The target is an immunoglobulin V-set domain-containing protein from Solea senegalensis.

Target sequence: MKTDLLFTFLFIQLSKACAEVLFRSLMENQSMELSCSLQRNLGSLTHLHLYHRGVQHQITLLSMADGGEVRLSPDHRGRMQFRGGLHSLHVNVTISHLEHSDTGLYMWELSYREMDNTDLIHSDTKVFLLVEGTGT

Starting nanobody, numbered sequentially along the chain: EVKLVESGGGLVQPGGSLRLSCAASGSISSFLMIGWYRQTPGKQRDLVADIILGEFLIYGDSVKGRFTISRDNTKNTVYLQMNSLKPEDTAVYYCYGLSKSFRRYWGQGTQVTVSS

Predicted starting complex, target first:
Amino acid sequence: MKTDLLFTFLFIQLSKACAEVLFRSLMENQSMELSCSLQRNLGSLTHLHLYHRGVQHQITLLSMADGGEVRLSPDHRGRMQFRGGLHSLHVNVTISHLEHSDTGLYMWELSYREMDNTDLIHSDTKVFLLVEGTGT
Amino acid sequence: EVKLVESGGGLVQPGGSLRLSCAASGSISSFLMIGWYRQTPGKQRDLVADIILGEFLIYGDSVKGRFTISRDNTKNTVYLQMNSLKPEDTAVYYCYGLSKSFRRYWGQGTQVTVSS
Repeated sequence: MKTDLLFTFLFIQLSKACAEVLFRSLMENQSMELSCSLQRNLGSLTHLHLYHRGVQHQITLLSMADGGEVRLSPDHRGRMQFRGGLHSLHVNVTISHLEHSDTGLYMWELSYREMDNTDLIHSDTKVFLLVEGTGT
Repeated sequence: EVKLVESGGGLVQPGGSLRLSCAASGSISSFLMIGWYRQTPGKQRDLVADIILGEFLIYGDSVKGRFTISRDNTKNTVYLQMNSLKPEDTAVYYCYGLSKSFRRYWGQGTQVTVSS
């Protein structure tokens, strides 16, 4: 009966949603590495985005598109590096020289093209970063 | 300036329940992060539960499924419902907030003791 597999999948998804956000606490001027695992069994990966949702608004830190350029946020260009691409097993982003404004929620978004030409949007684990400092 | 005041701690038997309250002197919608940490003597403070960006909930692994964080914006109060309490939940529980201006606020703490 396939209901047990579906129930297990839904339970895992609900558990992931409830524990989906990881908490990280780092100091100013340290570096953070974020990693996203790419699941090739979901179809053809066409887009990957990394978002930062801070105090005021959400920005796109990294954008990759199949056949397109990789774009990095201008505000982080000198402090952000990435490894990997849409055909890798992982994409890793390192943000160096952390500032208080780097505090916030980091979210991956993956877009897959399925065989029936529909798109599947998949979100990986979210990370909430608290940047602590010696500052006042 | 915002102040955080905890209440609701006390002595409870294993398997019992408690509800902690954290009253804020200002709007809790001004917080990027607000929630609960706990500390036992000789150990560092551990995450219990947080509300992030007013919508995302985080729980420590040891309390997931047993504790529930919630809020009432009209009362500027954050709650921690603690069910199925165990002796290892014994700690001082602190309300903690990080404002959108990145200021950190700690309450004075409330003692929770779980013992037979």

All structures and effects described here were predicted by a model, not measured, and real binding may differ.

The first mutant was Leu32Tyr/Ile58Arg. In the starting nanobody, our initial reference, Leu32 in CDR1 lay against the target's Val55 and Phe128, and Ile58 in CDR2 against its Val21. The modelled interaction got weaker, and the pair was dropped. The mutant could not be placed reliably on the target, leaving no contacts to explain the loss or pin it on either substitution.

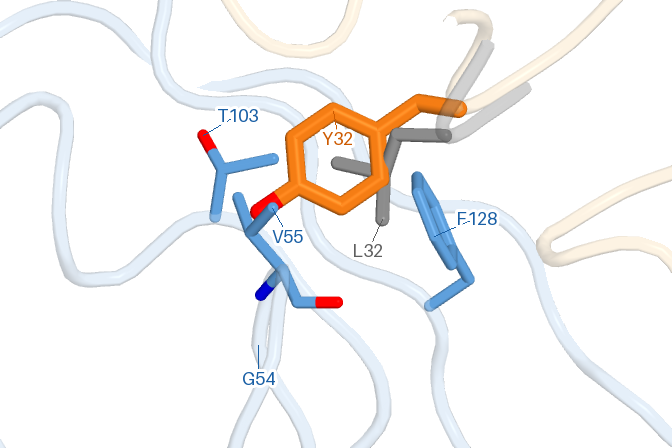
Leu32Tyr, with the old side chain in gray, the new one in orange, and target residues Gly54, Val55, Thr103 and Phe128 in blue. Dashes in these pictures mark polar contacts in a single prediction; a bond that most other predictions lack is treated as absent in the text.

Leu57Thr changed a CDR2 residue that had no consistent contact with the target. Predicted affinity stayed about the same, so Leu57 remained. The threonine only grazed the target's Val21, probably too lightly to matter.

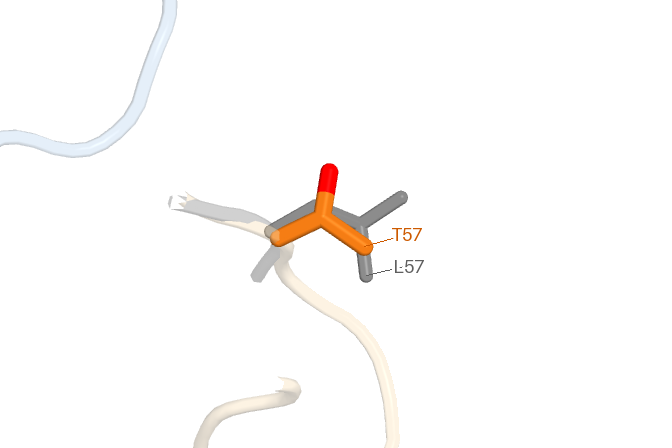
Leu57Thr, with the old binder overlaid on the new pose and no target residue near enough to draw.

Phe31Asn/Ile58Arg combined a substitution at CDR1's Phe31, which made no stable target contact, with another replacement of the isoleucine beside the target's Val21. This pair was expected to enhance affinity and became the reference. Arg58 rested against the target's Phe23, while Asn31 also lacked a steady partner. Elsewhere, binder Leu53 gained contact with target Phe128 as Leu32 lost it, and binder Phe102 let go of target Val55. Arginine's flat, charged tip can sit favorably on an aromatic ring, which may have helped, but this comparison could not separate the two substitutions.

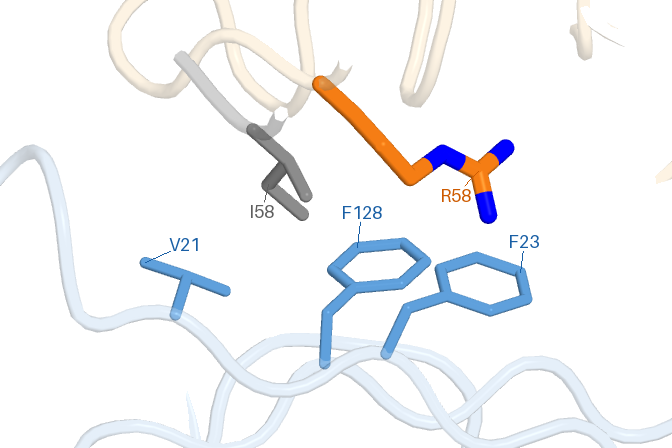
Ile58Arg with the target's Val21, Phe23 and Phe128.

Next came Leu32Tyr alone, replacing a leucine that now touched the target's Gly54 and Val55. The modelled interaction got stronger, and the substitution was carried forward. Tyr32 kept both contacts and added target Thr103, Gly104 and Phe128, although binder Lys100 eased away from Val55. The larger ring probably helped by bridging the Val55 loop and the nearby strands. Notably, this mutant differed from the first only in having Asn31 instead of Phe31. Position 31 therefore mattered without a steady contact of its own, perhaps by influencing the shape of CDR1.

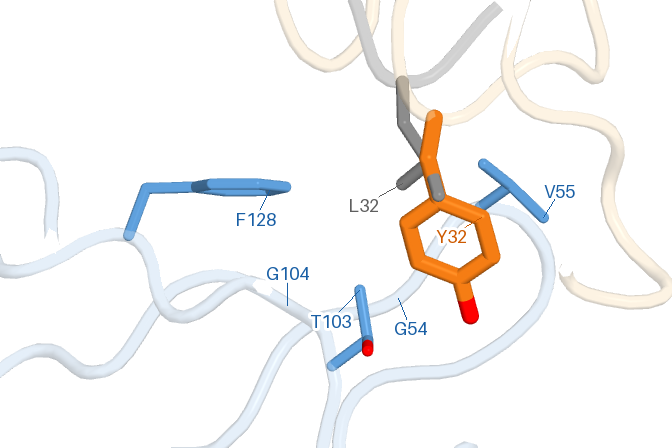
Leu32Tyr among target residues Gly54, Val55, Thr103, Gly104 and Phe128.

Tyr32Trp/Arg58Gln altered both that bridging tyrosine and the arginine on the target's Phe23. It was expected to reduce affinity sharply and was set aside. No dependable binding geometry emerged. Tryptophan may have been too bulky, glutamine may have been a poorer partner for the Phe23 ring, or both.

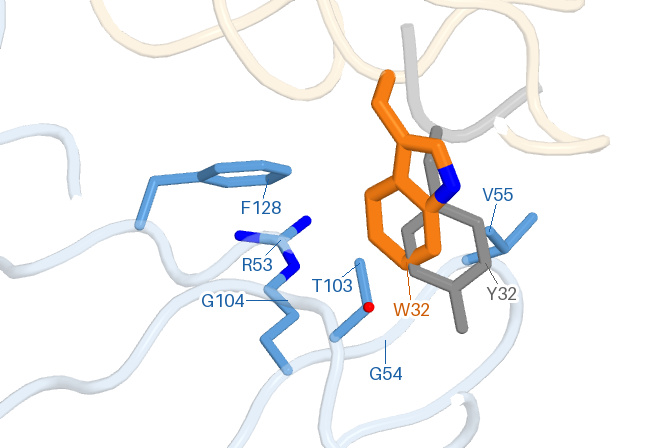
Tyr32Trp with target residues Arg53, Gly54, Val55, Thr103, Gly104 and Phe128.

In CDR3, Lys100Arg replaced a lysine that only brushed the target's Val55 and Gln56. The modelled interaction was essentially unchanged, and the reference kept its lysine. Arginine preserved the positive charge and settled against Gln56, but that closer contact apparently added little.

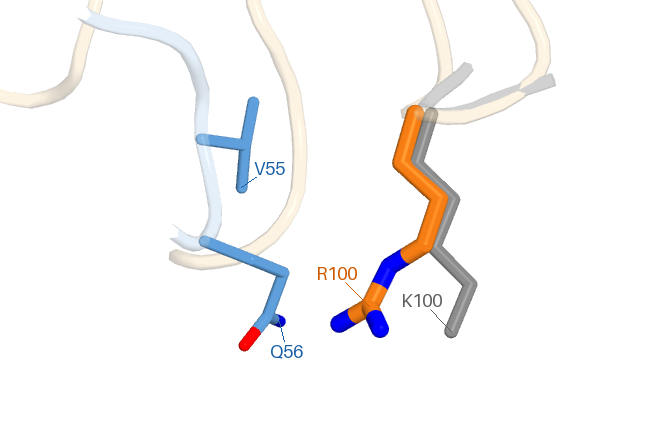
Lys100Arg beside the target's Val55 and Gln56.

Ile52Tyr/Arg58Leu changed two CDR2 residues that shared the target's Phe23, with Ile52 also touching its Phe128. Predicted affinity fell steeply, and neither substitution was kept. The model found no convincing arrangement for the complex. A tyrosine might have crowded the two target rings, and leucine lacks arginine's reach and charge, but their separate effects were unknown.

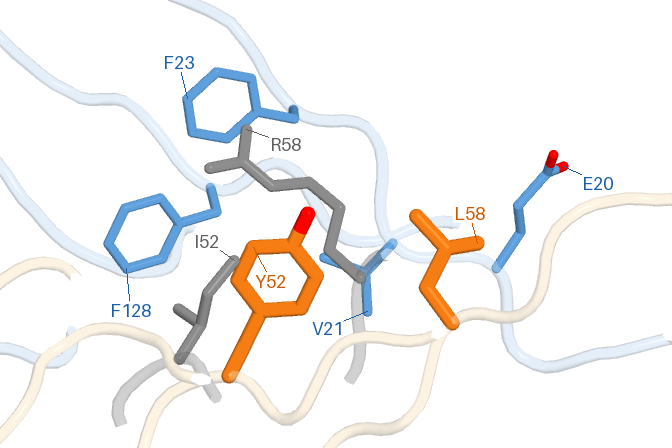
Ile52Tyr/Arg58Leu with target residues Glu20, Val21, Phe23 and Phe128.

Met33Asp put a short, acidic side chain in place of a CDR1 methionine that nestled against the target's Phe23 and Phe128. The modelled interaction got much weaker, so Met33 stayed. The mutant's position on the target was uncertain, but the chemistry suggests a reason: aspartate gives up hydrophobic contact, and burying its charge against two phenylalanines is costly.

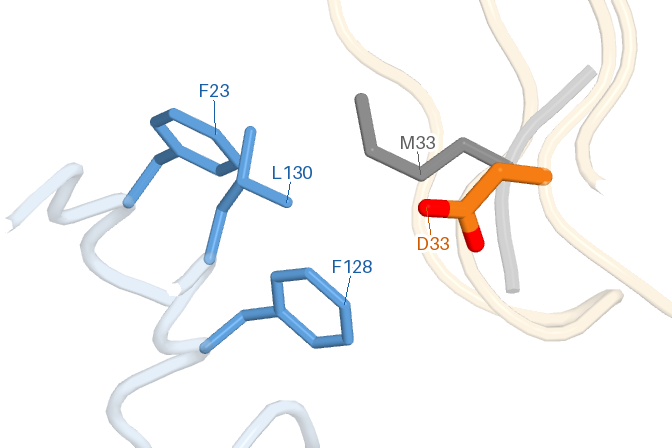
Met33Asp overlaid on the earlier design's pose, with the target's Phe23, Phe128 and Leu130.

Ser30Tyr/Lys100Gln involved two lightly engaged residues: Ser30 in CDR1 skimmed the target's Val55, and Lys100 its Val55 and Gln56. Expected affinity hardly moved, and the reference stood. Tyr30 leaned on Gln56, and Gln100 formed a hydrogen bond to the same residue. Contacts with this polar loop residue may simply have replaced comparable ones with water.

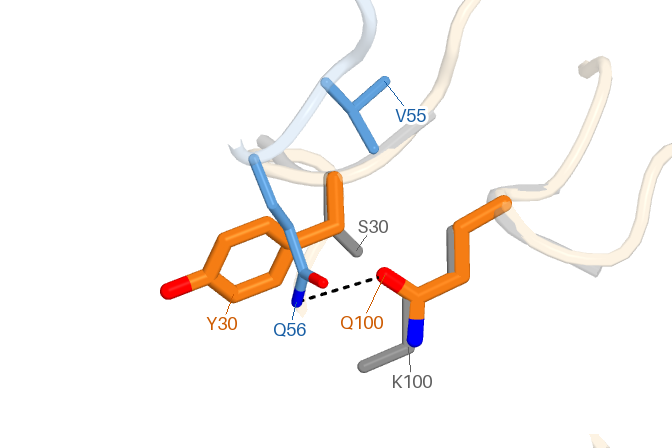
Ser30Tyr/Lys100Gln near target residues Val55 and Gln56.

Tyr32Phe/Arg58Gly removed the hydroxyl from the ring spanning the target's Val55, Thr103 and Phe128, along with the whole side chain that met its Phe23. The result was a far weaker modelled interaction, and the mutant was discarded without a trustworthy structure to inspect. Losing the hydroxyl, losing the Phe23 contact or loosening CDR2 with glycine could each have contributed.

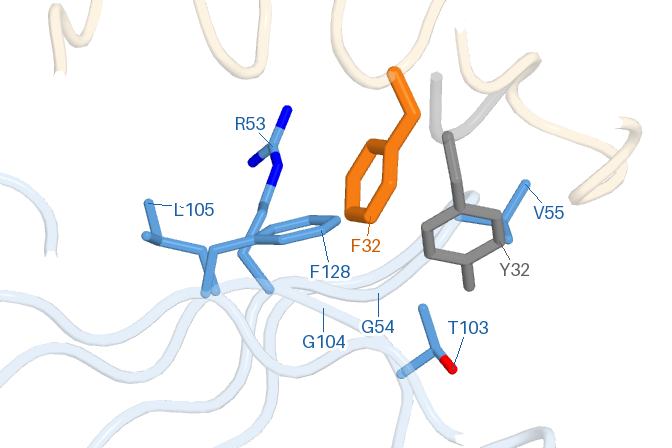
Tyr32Phe with target residues including Gly54, Val55, Thr103, Gly104 and Phe128.

Leu53Met exchanged one hydrophobic residue for another in CDR2, where the leucine touched the target's Gly54, Val55, Leu105 and Phe128. It was expected to reduce affinity greatly, and Leu53 was retained. The new contacts could not be assigned with confidence. Possibly this site depended on leucine's branched shape, which a longer, more flexible methionine could not reproduce.

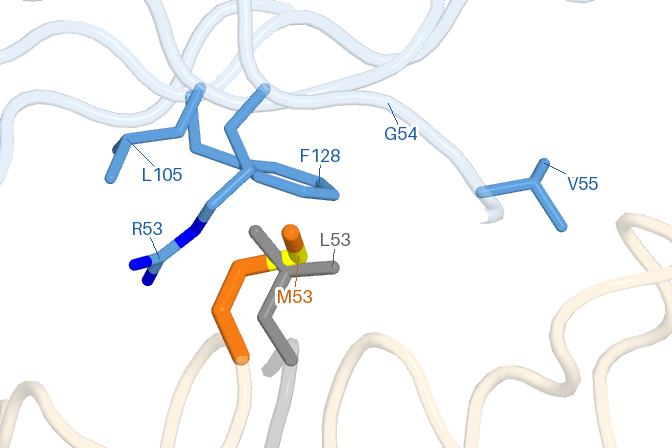
Leu53Met amid the target's Arg53, Gly54, Val55, Leu105 and Phe128.

Ile52Leu moved the branch point of a side chain that sat against the target's Phe23 and Phe128. The modelled interaction got stronger, making this the new reference. Leu52 contacted only Phe128, so the contacts alone did not explain the gain. Leucine may have fitted beside that ring with less strain.

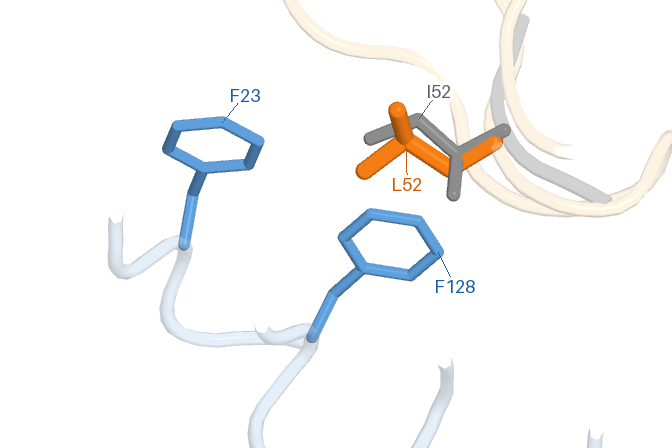
Ile52Leu next to target residues Phe23 and Phe128.

Lys100Arg was then made with Leu52 in place, the lysine still in glancing contact with the target's Val55 and Gln56. This time it was expected to reduce affinity substantially, and it was not adopted. Arg100 lay against Val55 rather than Gln56. Binder Leu53 traded target Gly54 for Arg53, and binder Met33 lost target Leu130. These shifts suggest that a substitution tolerated earlier disturbed the central packing in this background.

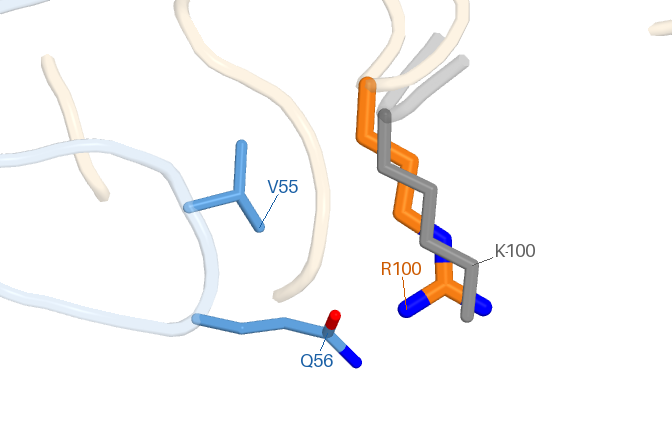
Lys100Arg with Val55 and Gln56 of the target.

Ser29Thr added a methyl group to a CDR1 residue with no persistent target contact. Predicted affinity was much as before, and Ser29 stayed. The threonine found no steady partner either, which probably explains the lack of effect.

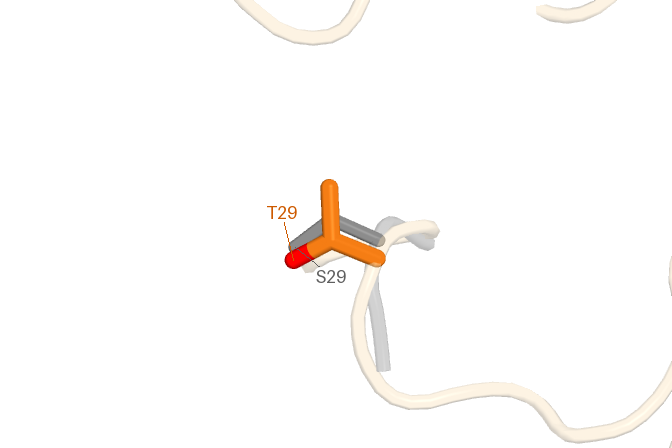
Ser29Thr, with no target residue close enough to be shown.

Leu53Ala trimmed the leucine lying among the target's Gly54, Val55, Leu105 and Phe128 to a methyl group. The modelled interaction weakened drastically, and the reference was left as it was. No clear binding mode was predicted. Alanine probably left a gap, and together with the methionine result, this suggested that both size and shape mattered here.

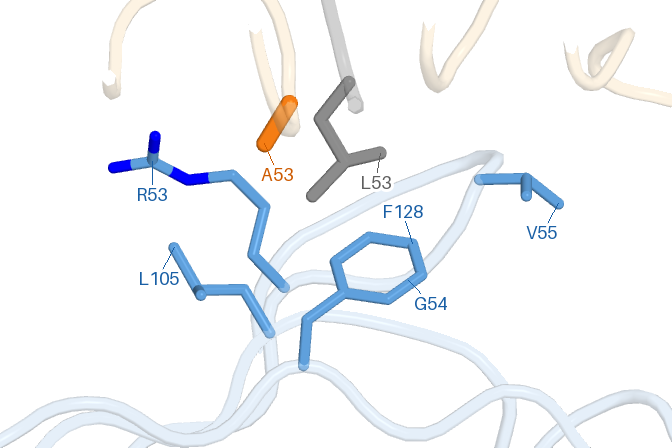
Leu53Ala with target residues Arg53, Gly54, Val55, Leu105 and Phe128.

The best design overall carried Phe31Asn/Leu32Tyr/Ile52Leu/Ile58Arg. Its modelled interaction was far stronger than the starting nanobody's, although the interface was predicted with only moderate confidence.

Final sequence: EVKLVESGGGLVQPGGSLRLSCAASGSISSNYMIGWYRQTPGKQRDLVADILLGEFLRYGDSVKGRFTISRDNTKNTVYLQMNSLKPEDTAVYYCYGLSKSFRRYWGQGTQVTVSS

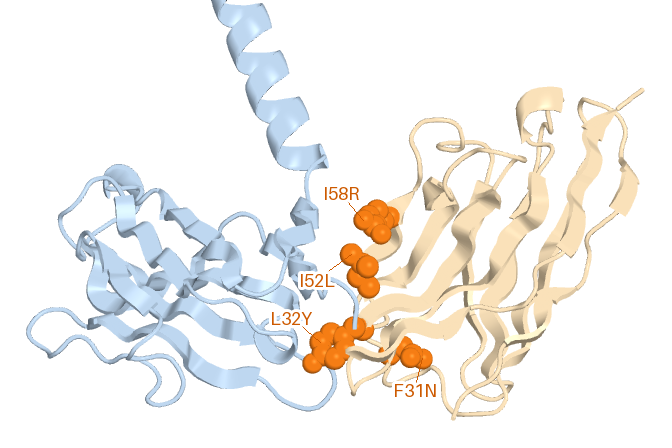
The final complex, with the target in pale blue, the binder in pale orange and the side chains that differ from the start as orange spheres.

For this target, the predictions favor a binder that covers the hydrophobic strand surface around Phe128, Phe23 and Leu105 and reaches the Val55 loop. On the nanobody, that meant a tyrosine ring at 32, a nonpolar methionine at 33 and leucines at 52 and 53, all touching target Phe128. Arg58 on target Phe23 also looks worth keeping, though it was never changed alone, as does asparagine over phenylalanine at binder position 31.

Around that center, binder Phe56 met target Val21, Leu105 and Lys126, and binder Phe102 met target His100, Ser101 and Thr103. Salt bridges joined binder Glu55 to target Arg53 and binder Arg104 to target Glu132. None of these positions was varied, so their importance remains untested.

The predictions argue against an acidic residue at binder position 33, a small or unbranched one at 53, and Arg100 alongside Leu52. Tryptophan or phenylalanine at 32 and tyrosine at 52 are suspect, but each was tried only with the loss of Arg58. The substitutions at 29, 30 and 57, and added contacts with target Gln56, offered little. What the predictions favor most is a close fit around the target's two phenylalanines, with each substitution checked in the sequence that will actually carry it.